Student: How does a binder grip a site that mixes a strand's polar backbone with greasy side chains and a charged arginine? The target is a bacterial UspA domain-containing protein: MRADNNQPVVAAIVGSHMDPNVTVTGALLAGQQSVPLLLLHVIEVSRALPVEASSDVALLSAEAVLAAAQDRIKQDLSKFQGIGVRTEIRQARRASTAIVETSLEENASAIVVGSHRFLGEHDCDLGPTATHVLRHAVMPVVLCYEPIR

The starting minibinder has 74 residues: MARKKMTKEEIKEALKEGEKVAKLVQKINDENAEELEKRGLDYEIIVLPNPMGGVAIIYIPYPKSERKKRKKRR

Structure prediction before any mutation:
Amino acid sequence: MRADNNQPVVAAIVGSHMDPNVTVTGALLAGQQSVPLLLLHVIEVSRALPVEASSDVALLSAEAVLAAAQDRIKQDLSKFQGIGVRTEIRQARRASTAIVETSLEENASAIVVGSHRFLGEHDCDLGPTATHVLRHAVMPVVLCYEPIR
Amino acid sequence: MARKKMTKEEIKEALKEGEKVAKLVQKINDENAEELEKRGLDYEIIVLPNPMGGVAIIYIPYPKSERKKRKKRR
Repeated sequence: MRADNNQPVVAAIVGSHMDPNVTVTGALLAGQQSVPLLLLHVIEVSRALPVEASSDVALLSAEAVLAAAQDRIKQDLSKFQGIGVRTEIRQARRASTAIVETSLEENASAIVVGSHRFLGEHDCDLGPTATHVLRHAVMPVVLCYEPIR
Repeated sequence: MARKKMTKEEIKEALKEGEKVAKLVQKINDENAEELEKRGLDYEIIVLPNPMGGVAIIYIPYPKSERKKRKKRR
């Protein structure tokens, strides 16, 4: 059993155009609540492979995605000064499951996820990651949503 | 890069889109109602403009045992 982890905001950073929005929203919320920010990236591992299977390409990509998010926070130090920022890479069959599991393990105060951006002529699709997180989270979920440009 | 302030029209459109997304979140949780009941959970949905652009939809699950406290604040 882990001790309390200061109830971080967990921001899911997936390598998409929504990453800046998710990162900054997570940092603002963490600052408002005086809790750390955890930037989480999940590498999805094919069911054809053991879940522990590693790929140098996948690891380098995950590191680059998280470094870019950290750099965004550092670029505005006056706004985010004093926020403890951590990064974490997880491997899992489904990113959505790992996001919820990590958030439970960390006793997260909130989960921040981006939405599917496509709106078409019909109702928007939240995408499978956001949908799963909304169904299974026991803490607040902040969905960052931008409509089609 | 400098962030551009949203105009009144852009805020209005963002909130209008946000209400559509909130209805979709509501639908997801209505379809999940049995699971929420098993866990003893209720929920609240809030829509806010997002300074980074678009909207933030905030889904707040909470134990049904806390329902009285939350309704008193309203």

Tutor: Its second strand pairs with target V141, L143 and Y145, while its first helix covers target L126, L134 and R135. All structures here are predicted, and the binding outcomes are computed from them, not measured. Each mutant is built on and compared with the template, the best design so far.

Student: Tell me what the binder swaps M52R and I57R do to predicted affinity.

Tutor: They lower it sharply. Binder R52 loses methionine's contact with target P20. Position 57 switches its backbone partner from target L143 to V141, and binder V55 loses its hydrogen bond to target Y145, suggesting disturbed strand pairing.

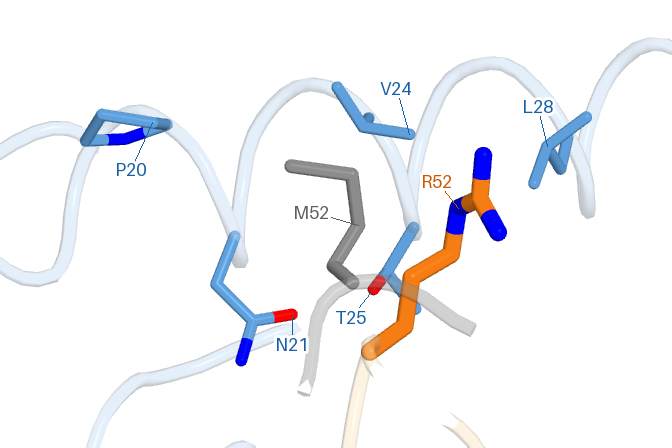
M52R beside target P20, N21 and V24, with the old side chain gray, the new one orange and target residues blue. Each close-up shows one of several predicted models, with close polar atoms joined by dashes; some don't hold up in repeat predictions, and the text doesn't count them.

Student: Does the N32D, M52D mutant show enhanced affinity?

Tutor: No, it is predicted to be diminished. Binder D32 forms a salt bridge with target R135 but loses asparagine's hydrogen bond to that backbone. Binder D52 keeps target V24 while releasing P20 and N21. The charge pairing apparently cannot repay those losses.

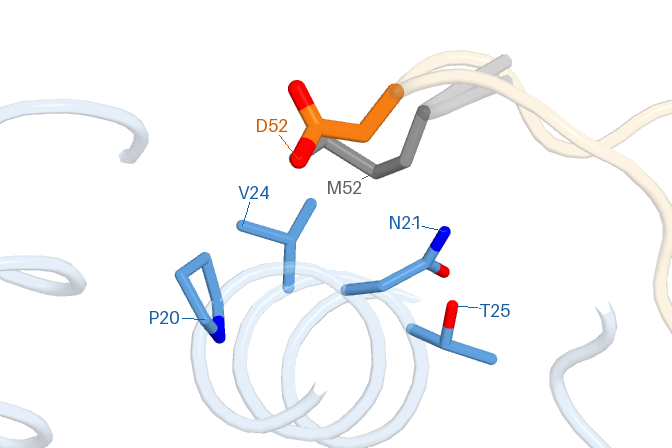
M52D near target P20, N21 and V24.

Student: Classify I58P with Y59E: enhancing, neutral or detrimental?

Tutor: Severely detrimental, by prediction. Binder I58 normally rests on target V142, and Y59 on target L134 and V141; the mutant cannot be placed reliably. Proline suits strands poorly and glutamate suits greasy surfaces poorly, so either could be responsible.

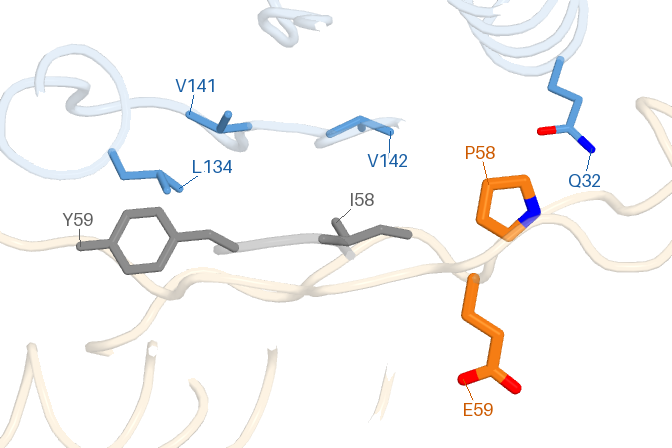
I58P and Y59E laid onto the template's pose, near target L134, V141 and V142.

Student: Would R39W with I57M bind better or worse than the template?

Tutor: Far worse, as modelled. Binder R39 grazes target R135, H136 and V138, whereas tryptophan finds no lasting contact. Binder M57 keeps its backbone bond to target L143 and adds packing there. The contacts don't explain so large a drop.

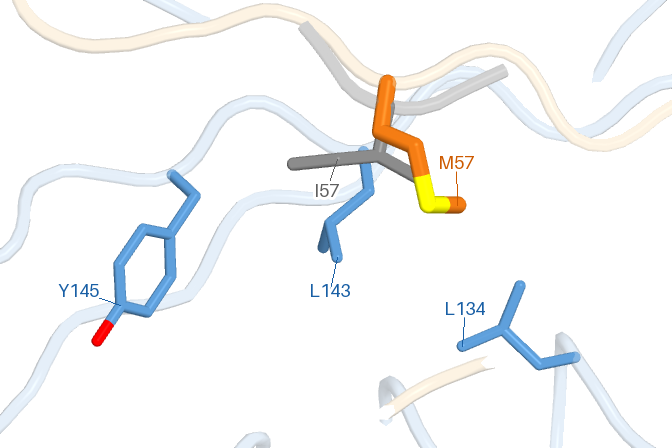
I57M near target L134, L143 and Y145.

Student: True or false: V25L with I28M strengthens binding.

Tutor: False; predicted binding weakens. Binder 25 still meets target L134, but binder 28 loses target L126 and L134. Binder E31 and N32 also lose their polar links to target R135. Branched isoleucine may seat the helix better than flexible methionine.

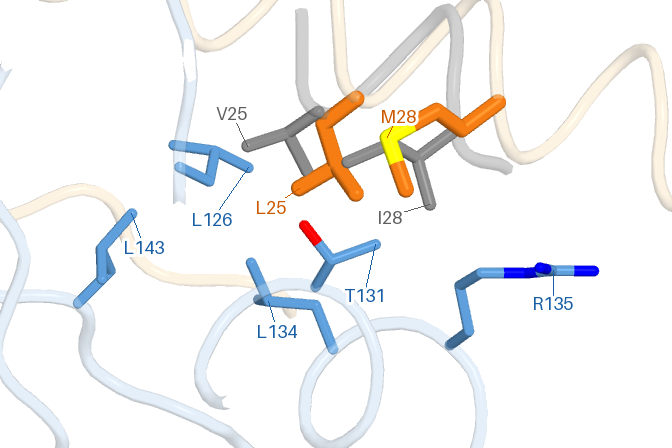
V25L and I28M near target L126, L134 and R135.

Student: What do R39K and Y59W do to affinity?

Tutor: They raise the predicted affinity, and both enter the template. Binder K39 settles against target V138, which arginine only brushes. Binder W59 retains tyrosine's contacts with target L134 and V141 and adds A137. The larger ring plausibly covers this nonpolar patch better, though neither swap is tested alone.

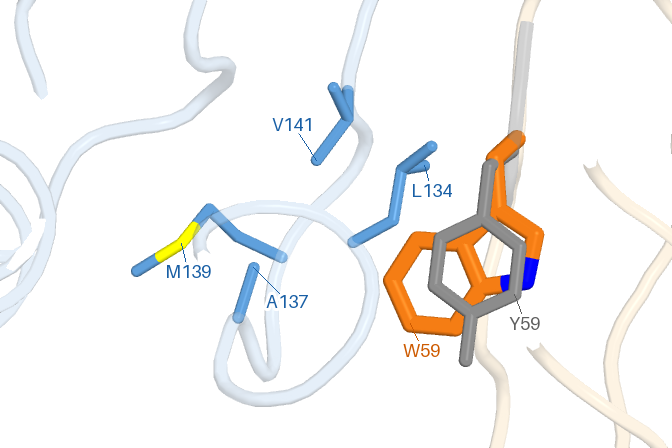
Y59W near target L134, A137 and V141.

Student: Does A56F with W59M enhance affinity over this template?

Tutor: No, computed affinity falls. Binder F56 reaches target T25 and C144, beyond alanine's range. However, binder M59 keeps only the backbone bond to target V141, and binder N50 and G53 lose hydrogen bonds. The loss of packing at 59 fits a preference for a ring there.

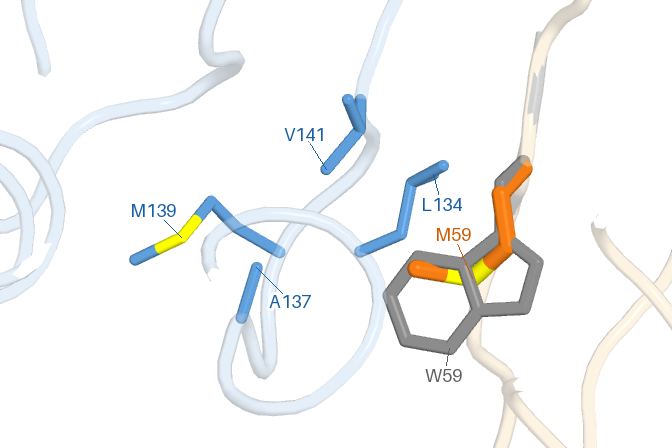
W59M near target L134, A137 and V141.

Student: How would you classify N32L with I57V?

Tutor: Detrimental to predicted binding. Binder V57 preserves the backbone bond to target L143. Binder L32 still touches target R135, but its hydrocarbon side chain cannot hydrogen-bond to that backbone, a likely cost.

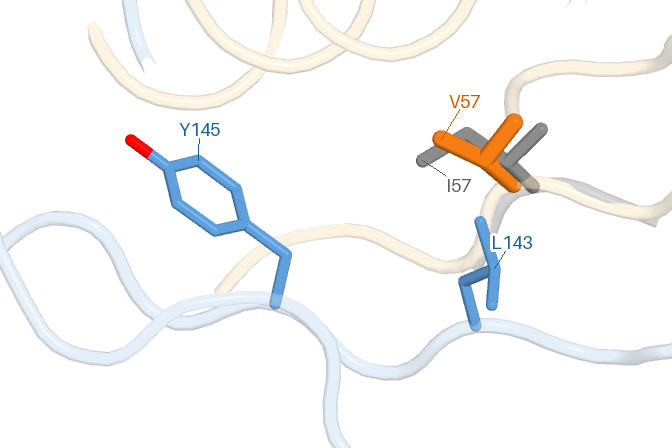
I57V near target L143 and Y145.

Student: Would M52S with I57W bind better or worse?

Tutor: Much worse, in the prediction. Binder S52 gains hydrogen bonds to target T25 but loses P20. Binder W57 spreads over target L143 and Y145, while binder V21 and V55 lose their packing against that tyrosine. Tryptophan may be crowding its neighbours.

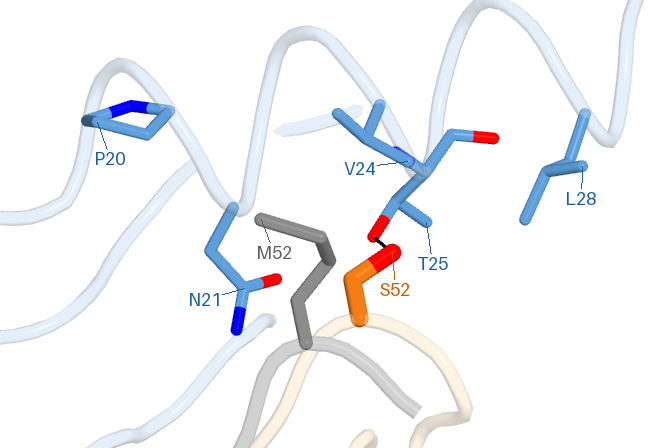
M52S near target P20, V24 and T25.

Student: True or false: L24K with A56L strengthens binding.

Tutor: False; modelled binding is essentially unchanged, so the template stays. Binder K24 trades contact with target L126 for a hydrogen bond to the backbone of target C124. Binder L56 reaches target T25 and C144, while binder N50 loses its bond to that threonine. Gains and losses seem to cancel.

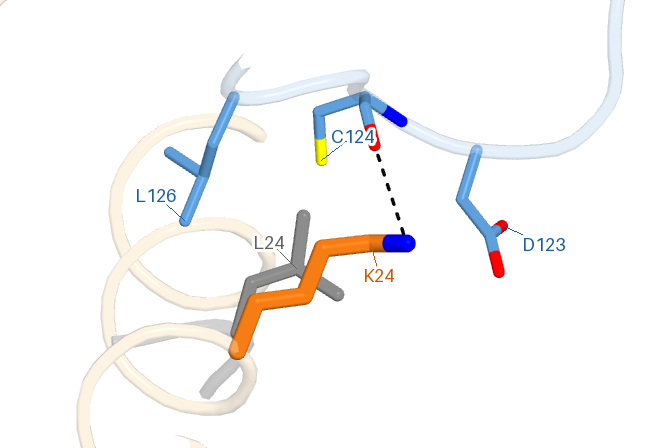
L24K near target C124 and L126.

Student: Tell me what V25Q and E31R do to affinity.

Tutor: They lower predicted affinity greatly. Binder Q25 picks up target L126 as binder L24 loses it. Reversing the charge at binder 31 removes the salt bridge to target R135, and binder N32 loses its hydrogen bond there. Charge repulsion and an amide among leucines could both contribute.

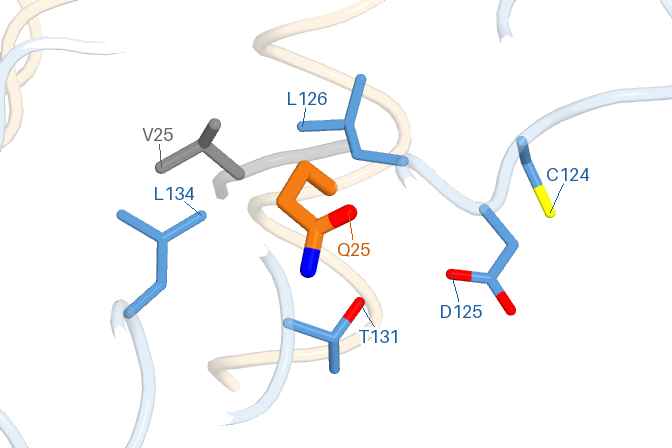
V25Q near target L126, T131 and L134.

Student: Does the G53F, V55A mutant show enhanced affinity?

Tutor: Yes, predicted affinity is enhanced, and both swaps join the template. Binder 53 exchanges glycine's backbone bond to target N21 for a ring lying across target P20, N21 and V24. Binder A55 gives up packing on target Y145 but keeps the backbone pairing, and binder R3 gains a salt bridge to target E146. The added nonpolar cover may help, but the swaps share the credit.

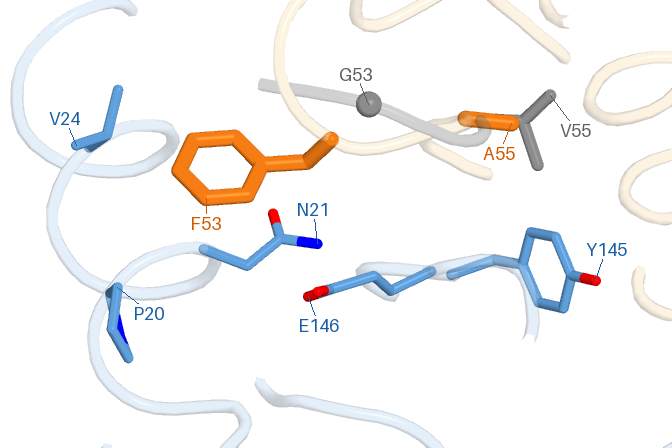
G53F and V55A near target P20, N21, V24 and Y145.

Student: Is N50V with F53I enhancing, neutral or detrimental?

Tutor: Strongly detrimental to computed affinity. Binder V50 cannot make asparagine's hydrogen bond to target T25, and binder I53 holds only target N21. The pose shifts and binder A55 unpairs from target Y145, suggesting that the replaced residues help position the strand.

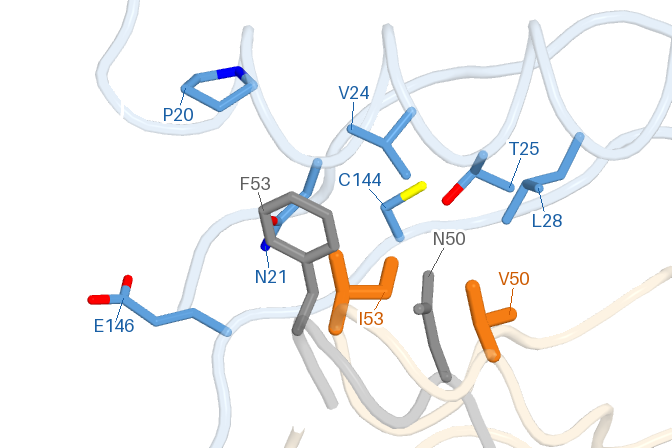
N50V and F53I near target P20, N21, V24 and T25.

Student: Would V21Y with V25N bind better or worse?

Tutor: It is expected to bind worse. Binder Y21 turns valine's glancing contacts into packing on target C124, L126, L143 and Y145, and adds S115. Binder N25 still meets target L134, but a polar amide against leucine may cost more than the ring gains.

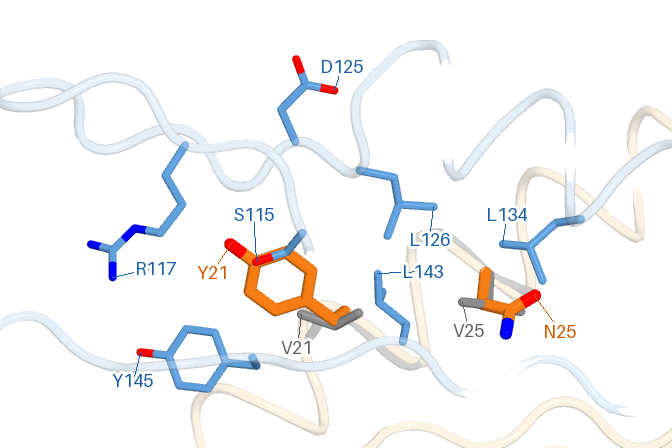
V21Y and V25N near target L126, L134, L143 and Y145.

Student: True or false: V25I with F53Y strengthens binding.

Tutor: False; predicted binding is about the same, and neither is kept. Binder I25 adds target L143 to L134, and binder Y53 covers the same target residues as phenylalanine. Both swaps largely preserve the local chemistry.

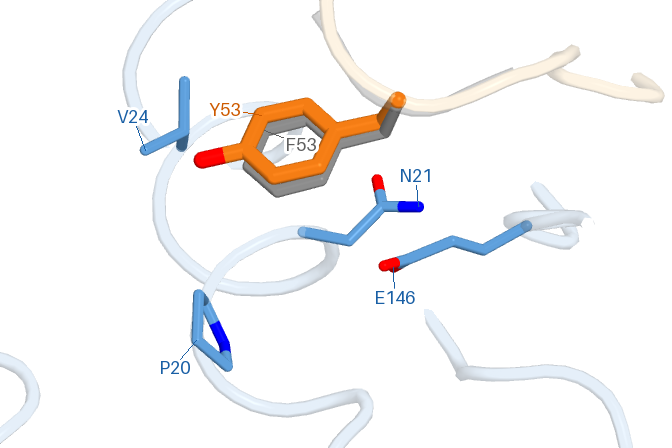
F53Y near target P20, N21 and V24.

Student: What do N32H and A55E do to affinity?

Tutor: They lower it steeply in the model. Binder E55 gains packing on target Y145 and P147 and a salt bridge to R149. Yet binder H32 bonds to target R135 without asparagine's hold on its backbone, binder I28 leaves target L134, and binder R3 loses its salt bridge. Those losses presumably dominate.

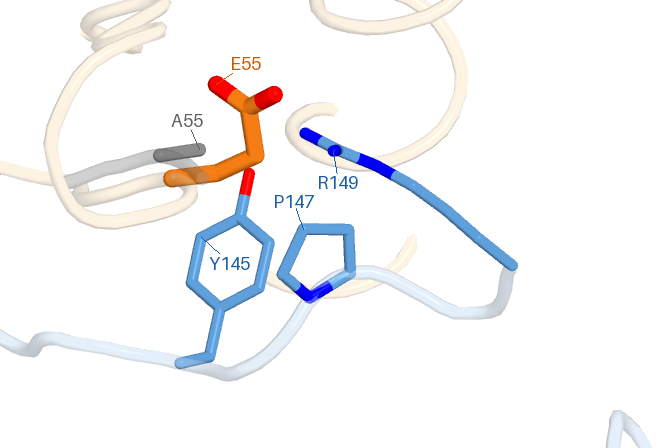
A55E near target Y145, P147 and R149.

Student: Does L24F with N32H enhance affinity?

Tutor: No, modelled affinity is diminished. Binder F24 touches target C124 and L126, as leucine does. Binder H32 again misses the backbone of target R135, and binder I28 again leaves target L134. The repetition points to histidine without proving it responsible.

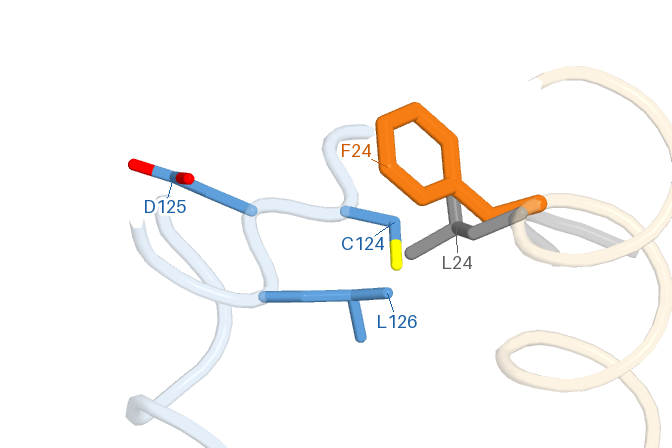
L24F near target C124, D125 and L126.

Student: Classify the effect of E17L with F53Y.

Tutor: Detrimental, by prediction. Binder 17 extends from target Y145 to L119, G120 and P147, but binder A55 loses its backbone pairing and binder R3 its salt bridge. Binder Y53 keeps the ring's contacts and appears in an earlier neutral mutant, so E17L is the likelier cause.

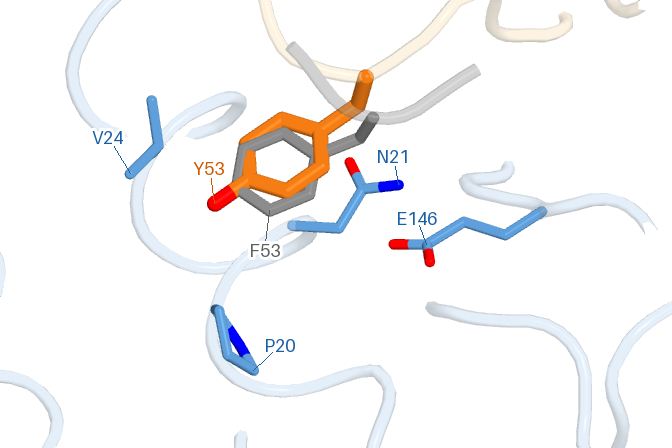
F53Y near target P20, N21, V24 and E146.

Student: Which design is best overall?

Tutor: The template carrying R39K, G53F, V55A and Y59W. It is predicted to bind far better than the start, with a confidently modelled interface: MARKKMTKEEIKEALKEGEKVAKLVQKINDENAEELEKKGLDYEIIVLPNPMFGAAIIWIPYPKSERKKRKKRR

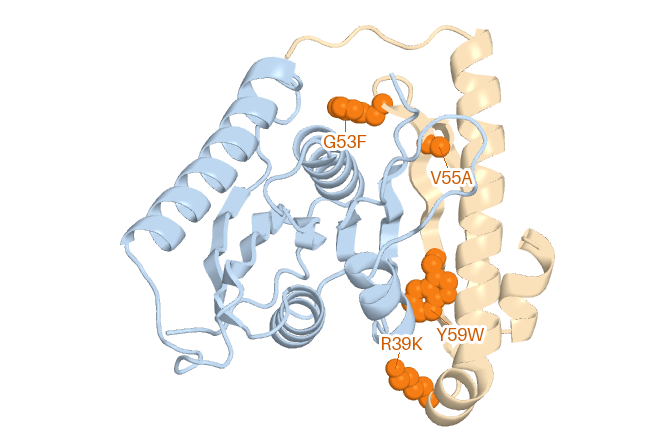
The final complex, with the target pale blue, the binder pale orange and side chains that differ from the start as orange spheres.

Student: What does this target want from a binder?

Tutor: The predictions favor a strand whose positions 55, 57 and 59 pair with the backbone of target Y145, L143 and V141. They favor a ring at each end: phenylalanine or tyrosine at binder 53 over target P20, N21 and V24, and tryptophan at binder 59 against target L134, A137 and V141. Alanine suffices at binder 55, and every mutant replacing binder I57 fares worse.

On the binder's helix, they favor nonpolar side chains at 25 and 28 against target L134, with N32 bonding to the backbone of target R135. Because the swaps come in pairs, these preferences are inferences. The changes to avoid appear to be proline in the strand, polar residues at binder 25, a positive charge at binder 31, and extra contacts bought at the expense of strand pairing.